The target is a DUF1801 domain-containing protein from a Parabacteroides species, and the sequence used here may be just one domain of it. The site of interest combines helical surface with a neighboring loop and a little of one strand.

Target sequence: MIDGDFNSLAALDHYYDKQDIYTRECLLALKTIIMSVSHKIVPVRKYQIPFFCYDNFNIAFLWVHRTRIIVGFVEDKKVLSKYQTNRSKDRVMTMKINPMEDIPIDTIKNNIKKLIERYISFLTST

The binder is a 122-residue nanobody, which starts as: QVQLQESGGGLVQAGDSLRLSCTTSGSFFEFYRLGWFRQAPGEEREFGASIRRGGLTEYADSVKGRFTISRDNAKNTVYLQMNSLKAEDTAVYYCAAFLGPGEGTEPDKIYWGQGTQVTVSS

Computed backbone of the complex, before any changes:
């Protein structure tokens, strides 16, 4: 058994499980919504938080900060470097989610769809 | 899009009970906040009850203790159990589904059903 893979899966599960009941419920809803956009989306652990990847491109992350969940939408630097020669970092847009409030489901899905469309275009434009 | 269909309204006597149902179509039913509003003739639509995706409920003072909201995510259905009905509960009852801000800075969206009439006679 590769010890690193097991530890990463357990740490990812622990990240969700350690939250209070309302934050955990909201995080799992957000994970489901993000994952629903494409079967190619894979949940991974990066920088000690849940990340989501499409075909090895970063697309999103979930980060609990105080009483809010930060949903990050990630433009992977591999795609950005095609459009800007000086980019060496991912570009991140964020939104804050109050676990006690409604989830902006359509906005989240549309943001993920737009990122996937950009990545598909990148993969086919060589 | 979410489509909502209410049922279970009717004419009852004061003191009776009645259960309203609202069936939803569309994905992600378990993640919406759902609610019941009511509108008496000549009045503005007013809040009655809501239930969040995690099950937390909220009630208007006028119905607290008499009405119970519940949801069955497997059936995509939200219920309003109305006990100890009074003449003042006479209204059209609307099911609602709440969606947070859309793209950009749009305000929250509410999807409404067509409504079901509840009439309480003395």
């Amino acid at each position: 058994m590769i010890d690193g893979d097991f530890n990463s899966l357990a740490a990812l599960d622990h990240y969700y499980d350690k939250q209070d009941i309302y934050t955990r419920e909201c995080l799992l809803a957000l994970k489901t919504i993000i994952m629903s956009v494409s079967h190619k989306i894979v949940p991974v652990r990066k920088y000690q938080i849940p990340f989501f990847c499409y075909d090895n491109f970063n697309i999103a992350f979930l980060w609990v900060h105080r009483t809010r969940i930060i949903v990050g939408f990630v433009e992977d630097k591999k795609v950005l470097s095609k459009y800007q020669t000086n980019r060496s970092k991912d570009r991140v847009m964020t939104m804050k989610i109050n676990p006690m409030e409604d989830i902006p489901i359509d906005t989240i899905k549309n943001n993920i769809k737009k990122l996937i469309e950009r990545y598909i275009s990148f993969l086919t434009s060589t | 899009q979410v489509q909502l269909q209410e049922s279970g309204g009717g004419l009852v006597q004061a003191g009776d009970s009645l259960r309203l149902s609202c069936t939803t179509s569309g994905s992600f039913f378990e993640f919406y906040r759902l609610g019941w509003f009511r509108q008496a003739p000549g009045e503005e639509r007013e809040f009655g009850a809501s239930i969040r995706r995690g099950g937390l409920t909220e009630y208007a003072d006028s119905v607290k203790g008499r009405f119970t909201i519940s949801r069955d995510n497997a059936k995509n259905t939200v219920y309003l159990q109305m006990n100890s009905l009074k003449a003042e509960d006479t209204a059209v009852y609307y099911c609602a589904a709440f969606l947070g801000p859309g793209e950009g800075t749009e305000p929250d969206k509410i999807y409404w059903g067509q409504g079901t009439q509840v009439t309480v006679s003395s």

Residues are numbered sequentially along each chain, not by an antibody scheme. None of these binders has been made or tested, so every structure and binding effect is a prediction. Each variant is built from the best design so far and compared with it.

As a result of Glu103Leu, in the binder's CDR3, predicted affinity declines. Neither the starting design nor this variant can be placed reliably on the target, so contacts cannot explain the drop.

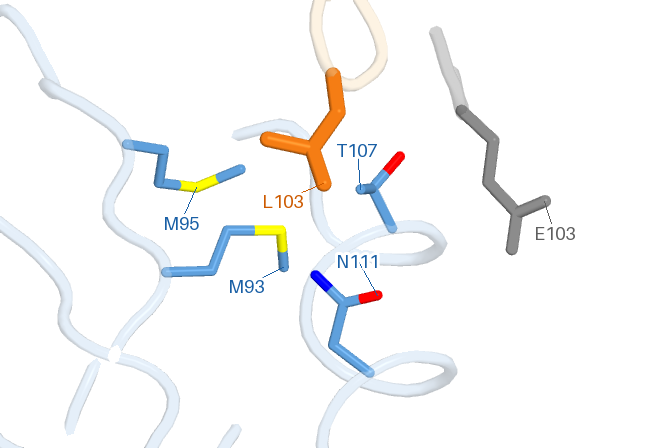
Glu103Leu, with the old binder laid onto the new pose, showing the old side chain in gray, the new one in orange, and target Met93, Met95, Thr107 and Asn111 in blue. Here and below, any dashes link polar atoms that lie close in one sampled model; the description keeps to bonds found in a majority of the models.

Predicted affinity for the Arg52Trp variant, in CDR2, goes down. A large aromatic ring replaces a positive charge, but the binder's placement remains too uncertain to interpret. The starting design stays.

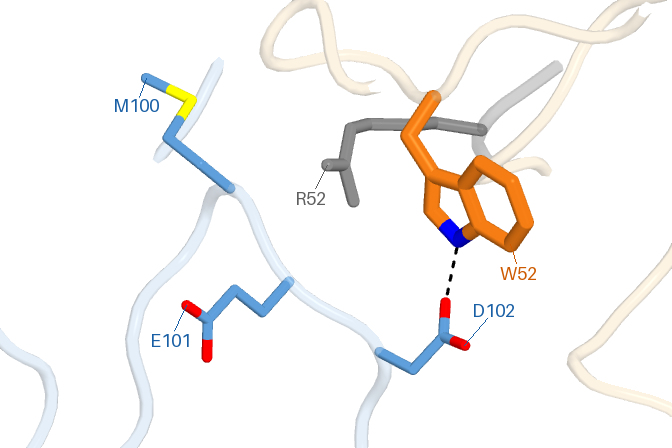
Arg52Trp beside target Met100, Glu101 and Asp102.

With Leu99Ser in CDR3, the binder is expected to bind far better, and it now takes up a well-defined position. The serine hydrogen bonds to the backbone of target Ile105 and Asp106, and to the Asp106 side chain. A small hydroxyl-bearing residue probably suits these polar groups better than leucine, whose side chain cannot hydrogen bond. The edit is carried forward.

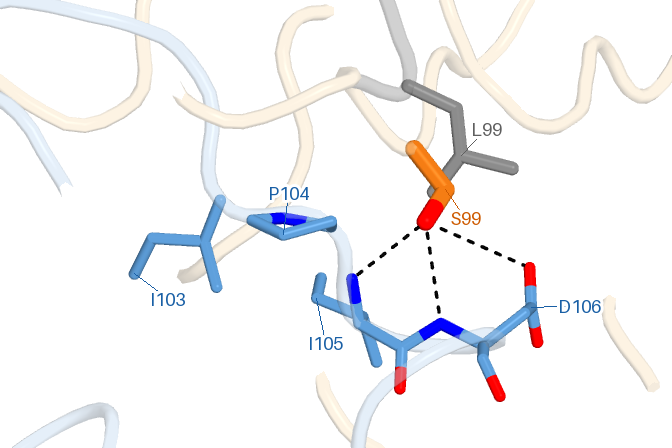
Leu99Ser with target Ile103, Pro104, Ile105 and Asp106.

The Phe28Leu variant, in CDR1, is predicted to bind far more tightly than the best design so far. Both side chains rest against target Ile33, Ser36 and Lys109, so the smaller leucine may simply fit this helical surface better. Elsewhere, binder Tyr32 gains a hydrogen bond to target Asp106, and binder Ser99 settles against the same residue. Leu28 is kept.

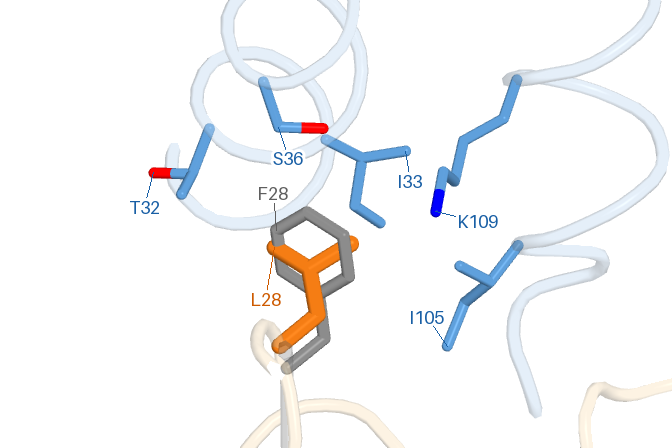
Phe28Leu with target Ile33, Ser36 and Lys109.

Applied to this binder, Arg52Lys in CDR2 is predicted to be neutral for binding. Arginine forms salt bridges with target Glu101 and Asp102, while lysine keeps only the one to Glu101. A positive charge near this acidic loop may be enough. Arg52 stays.

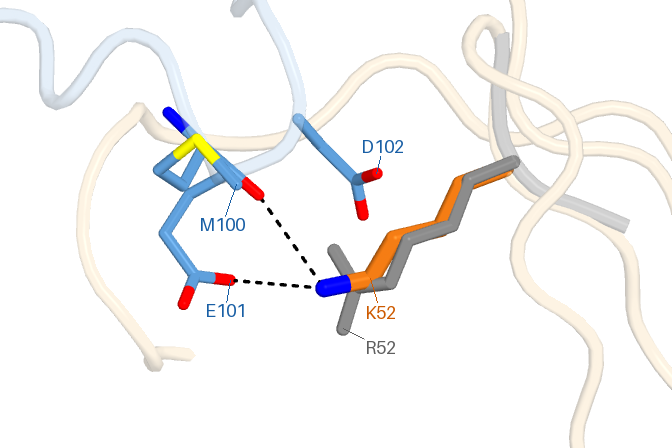
Arg52Lys near target Met100, Glu101 and Asp102.

The CDR1 edit Leu28Trp brings a large loss of predicted affinity. Tryptophan touches the same target residues as leucine: Ile33, Ser36 and Lys109. Farther away, binder Arg53 gains contact with target Cys26, while binder Asp108 loses its hydrogen bond to the backbone of target Thr107. The bulky ring may shift how the binder sits, which would agree with phenylalanine's poor showing here.

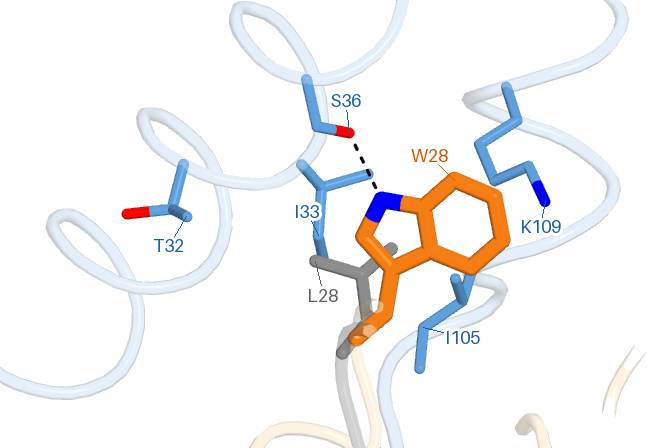
Leu28Trp alongside target Ile33, Ser36 and Lys109.

Computed affinity for the Gly54Leu variant, in CDR2, goes up. Glycine makes no steady contact with the target, whereas leucine lies against target Tyr22, Glu25 and Met100. It probably helps by covering exposed nonpolar surface, although binder Glu103 also gains a salt bridge with target Arg68. Leu54 joins Ser99 and Leu28 in the best design so far.

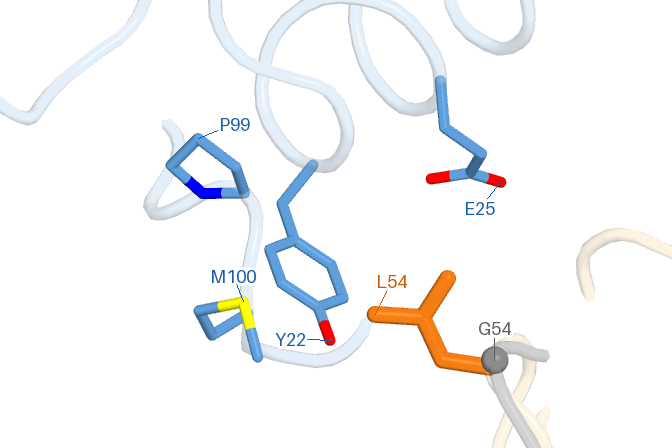
Gly54Leu with target Tyr22, Glu25, Pro99 and Met100.

With Pro101Thr in CDR3, the binder is expected to bind about as well as before. Proline sits against target Asp102, while threonine only grazes Asp102 and Pro104. Binder Gly102 gains a backbone-to-backbone hydrogen bond with target Asn98, but binder Asp108 loses its contact with target Pro104 and its bond to the Thr107 backbone. These changes may cancel out, and Pro101 is retained.

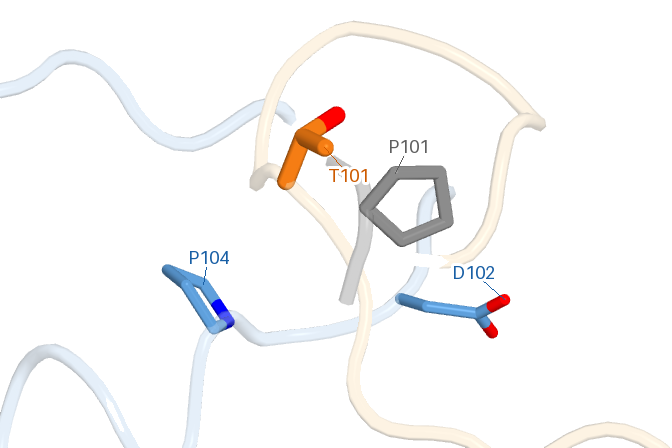
Pro101Thr beside target Asp102 and Pro104.

The Phe31Ile variant, in CDR1, is predicted to bind less tightly than the best design so far. Isoleucine keeps the ring's contacts with target Ala29, Thr32, Ile33 and Ile105, and adds Ile103. Binder Leu28 also reaches target Thr32, but the salt bridge from binder Glu103 to target Arg68 disappears. That loss may matter, or the broad ring may cover this largely hydrophobic patch better. Touching more residues does not guarantee a better fit.

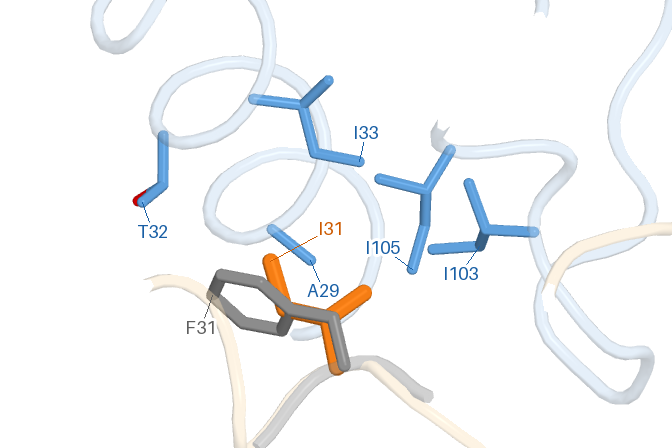
Phe31Ile among target Ala29, Thr32, Ile33, Ile103 and Ile105.

In CDR3, Pro101Glu is predicted to be detrimental to binding. Proline's contact with target Asp102 goes, and glutamate finds no lasting partner. Binder Asp108 also comes away from target Pro104. Since threonine is tolerated here, a likely culprit is the negative charge placed near an already acidic target loop.

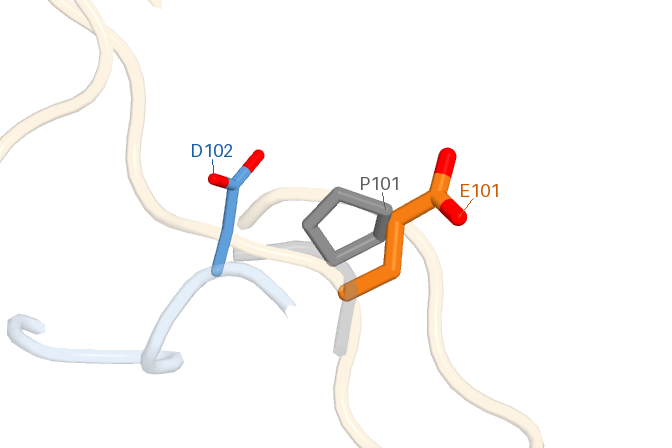
Pro101Glu near target Asp102.

As a result of Tyr111Asn, in CDR3, modelled affinity falls. Tyrosine both hydrogen bonds to target Asp106 and leans against it, while asparagine hardly reaches it. Asparagine can donate a hydrogen bond too, but it seems too short to do so from here.

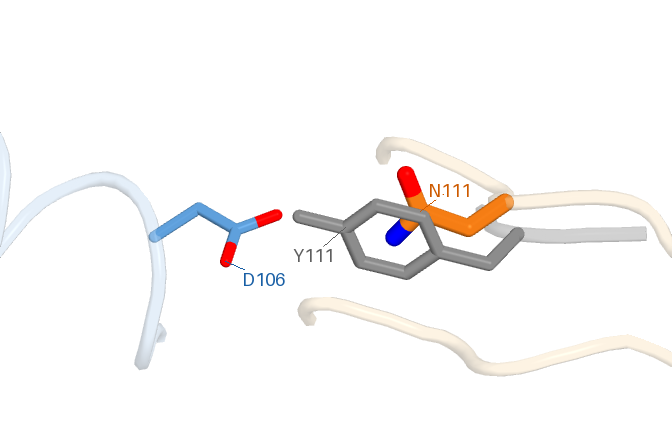
Tyr111Asn with target Asp106.

Predicted affinity for the Arg53Leu variant, in CDR2, drops. Arginine forms a salt bridge with target Glu25, hydrogen bonds to the backbone of target Pro99 and Glu101, and rests on target Ile103. Leucine, with neither charge nor side-chain donors, merely touches Glu25. Binder Arg52 also loses its salt bridge to target Glu101, and binder Leu54 and Asp108 lose contact with target Met100 and Pro104, respectively. Arg53 therefore appears to help hold other residues in place.

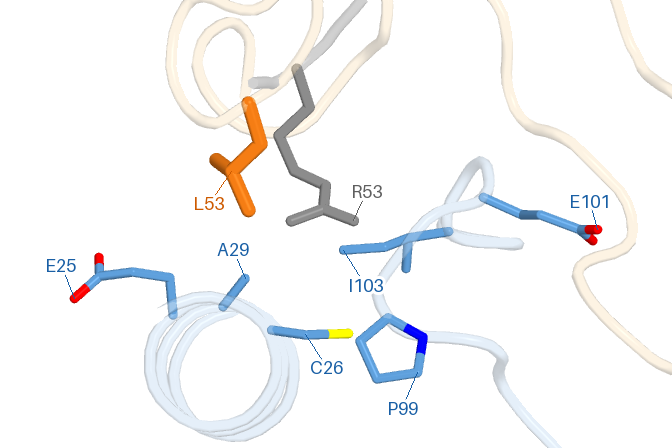
Arg53Leu with target Glu25, Pro99, Glu101 and Ile103.

With Leu28Thr in CDR1, expected binding is about the same. Threonine keeps leucine's contacts with target Ile33 and Lys109, gives up Ser36, and adds a hydrogen bond to that lysine. The new bond may make up for the lost contact. Leu28 remains in the design.

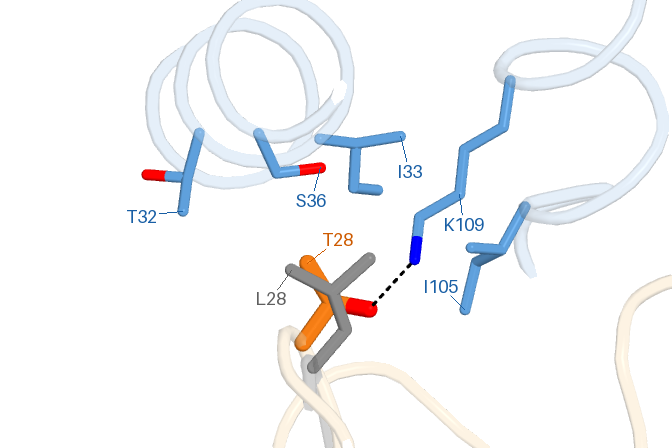
Leu28Thr beside target Ile33, Ser36 and Lys109.

The Leu28Arg variant is predicted to bind more weakly than the best design so far. Leucine's contacts with target Ile33, Ser36 and Lys109 give way to a light brush against Thr32. A long, positive side chain is probably a poor match for a spot bordered by an isoleucine and a lysine.

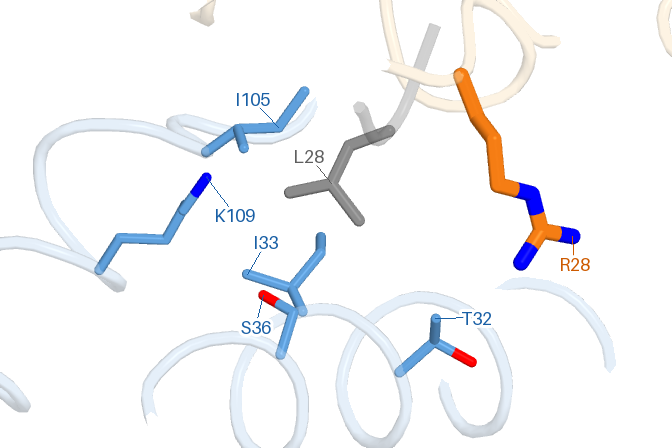
Leu28Arg with target Thr32, Ile33, Ser36 and Lys109.

Applied to CDR3, Ser99Asn is predicted to weaken binding. Asparagine still bonds to the backbone of target Ile105 and Asp106 and still lies against Asp106, but serine's hydrogen bond to that side chain is gone. Binder Leu28 loses contact with target Ser36, and binder Asp108 loses target Pro104 and its bond to the Thr107 backbone. Together with the original leucine, this suggests that position 99 has little room for anything larger than serine.

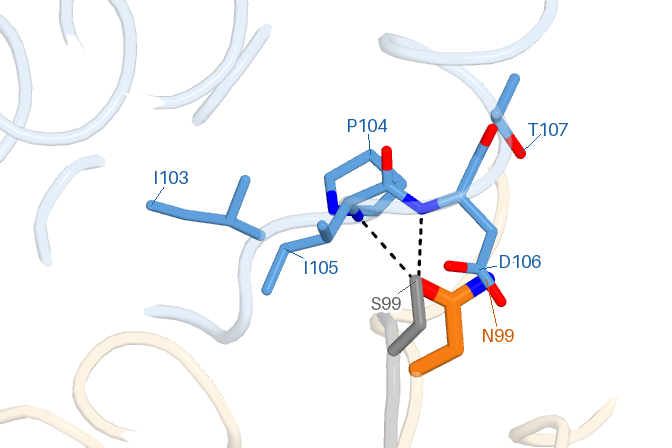
Ser99Asn with target Pro104, Ile105, Asp106 and Thr107.

The CDR1 edit Leu28Met results in a loss of predicted affinity. Methionine meets target Ile33, Ser36 and Lys109 as leucine does, and adds Thr32, so the contacts do not explain the result. Its longer, more flexible chain may cost more to hold still.

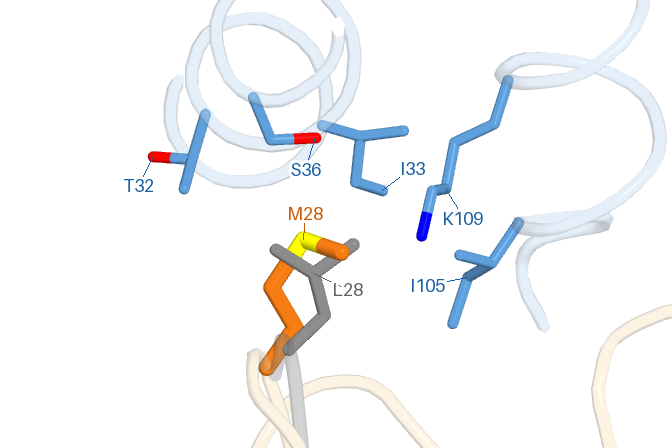
Leu28Met alongside target Thr32, Ile33, Ser36 and Lys109.

The best design overall is Phe28Leu + Gly54Leu + Leu99Ser. It has a confidently modelled interface and is predicted to bind far better than the starting nanobody.

Final sequence: QVQLQESGGGLVQAGDSLRLSCTTSGSLFEFYRLGWFRQAPGEEREFGASIRRLGLTEYADSVKGRFTISRDNAKNTVYLQMNSLKAEDTAVYYCAAFSGPGEGTEPDKIYWGQGTQVTVSS

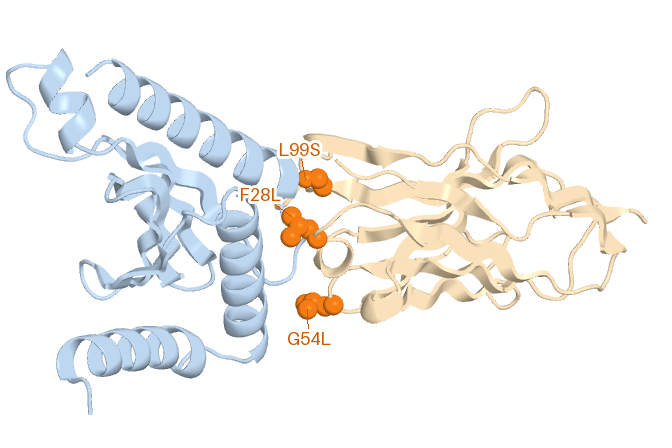
The final complex, with the target in pale blue, the binder in pale orange, and the side chains changed by Phe28Leu + Gly54Leu + Leu99Ser as orange spheres.

Against this target, the predictions favor a polar network around target Asp106. Binder position 99 does best with serine, small and able to bond to both backbone and side chain, supported by Tyr32 and the long reach of Tyr111. Nearby, binder Gly100 pairs its backbone with that of target Ile103, and binder Asp108 engages target Pro104 and Thr107.

On the target's helices, the predictions favor an aromatic ring at binder position 31 and a compact, branched side chain at 28, either leucine or threonine. Leucine at binder position 54 covers the patch around target Tyr22 and Met100. The target's acidic Glu25, Glu101 and Asp102 are met by positive binder residues: arginine at 53, arginine or lysine at 52, and the unedited Arg33.

The binder choices that the predictions argue against are aromatic or long side chains at 28, larger ones at 99, tryptophan at 52, a negative charge at 101, and trading Phe31, Arg53 or Tyr111 for the smaller residues tried here.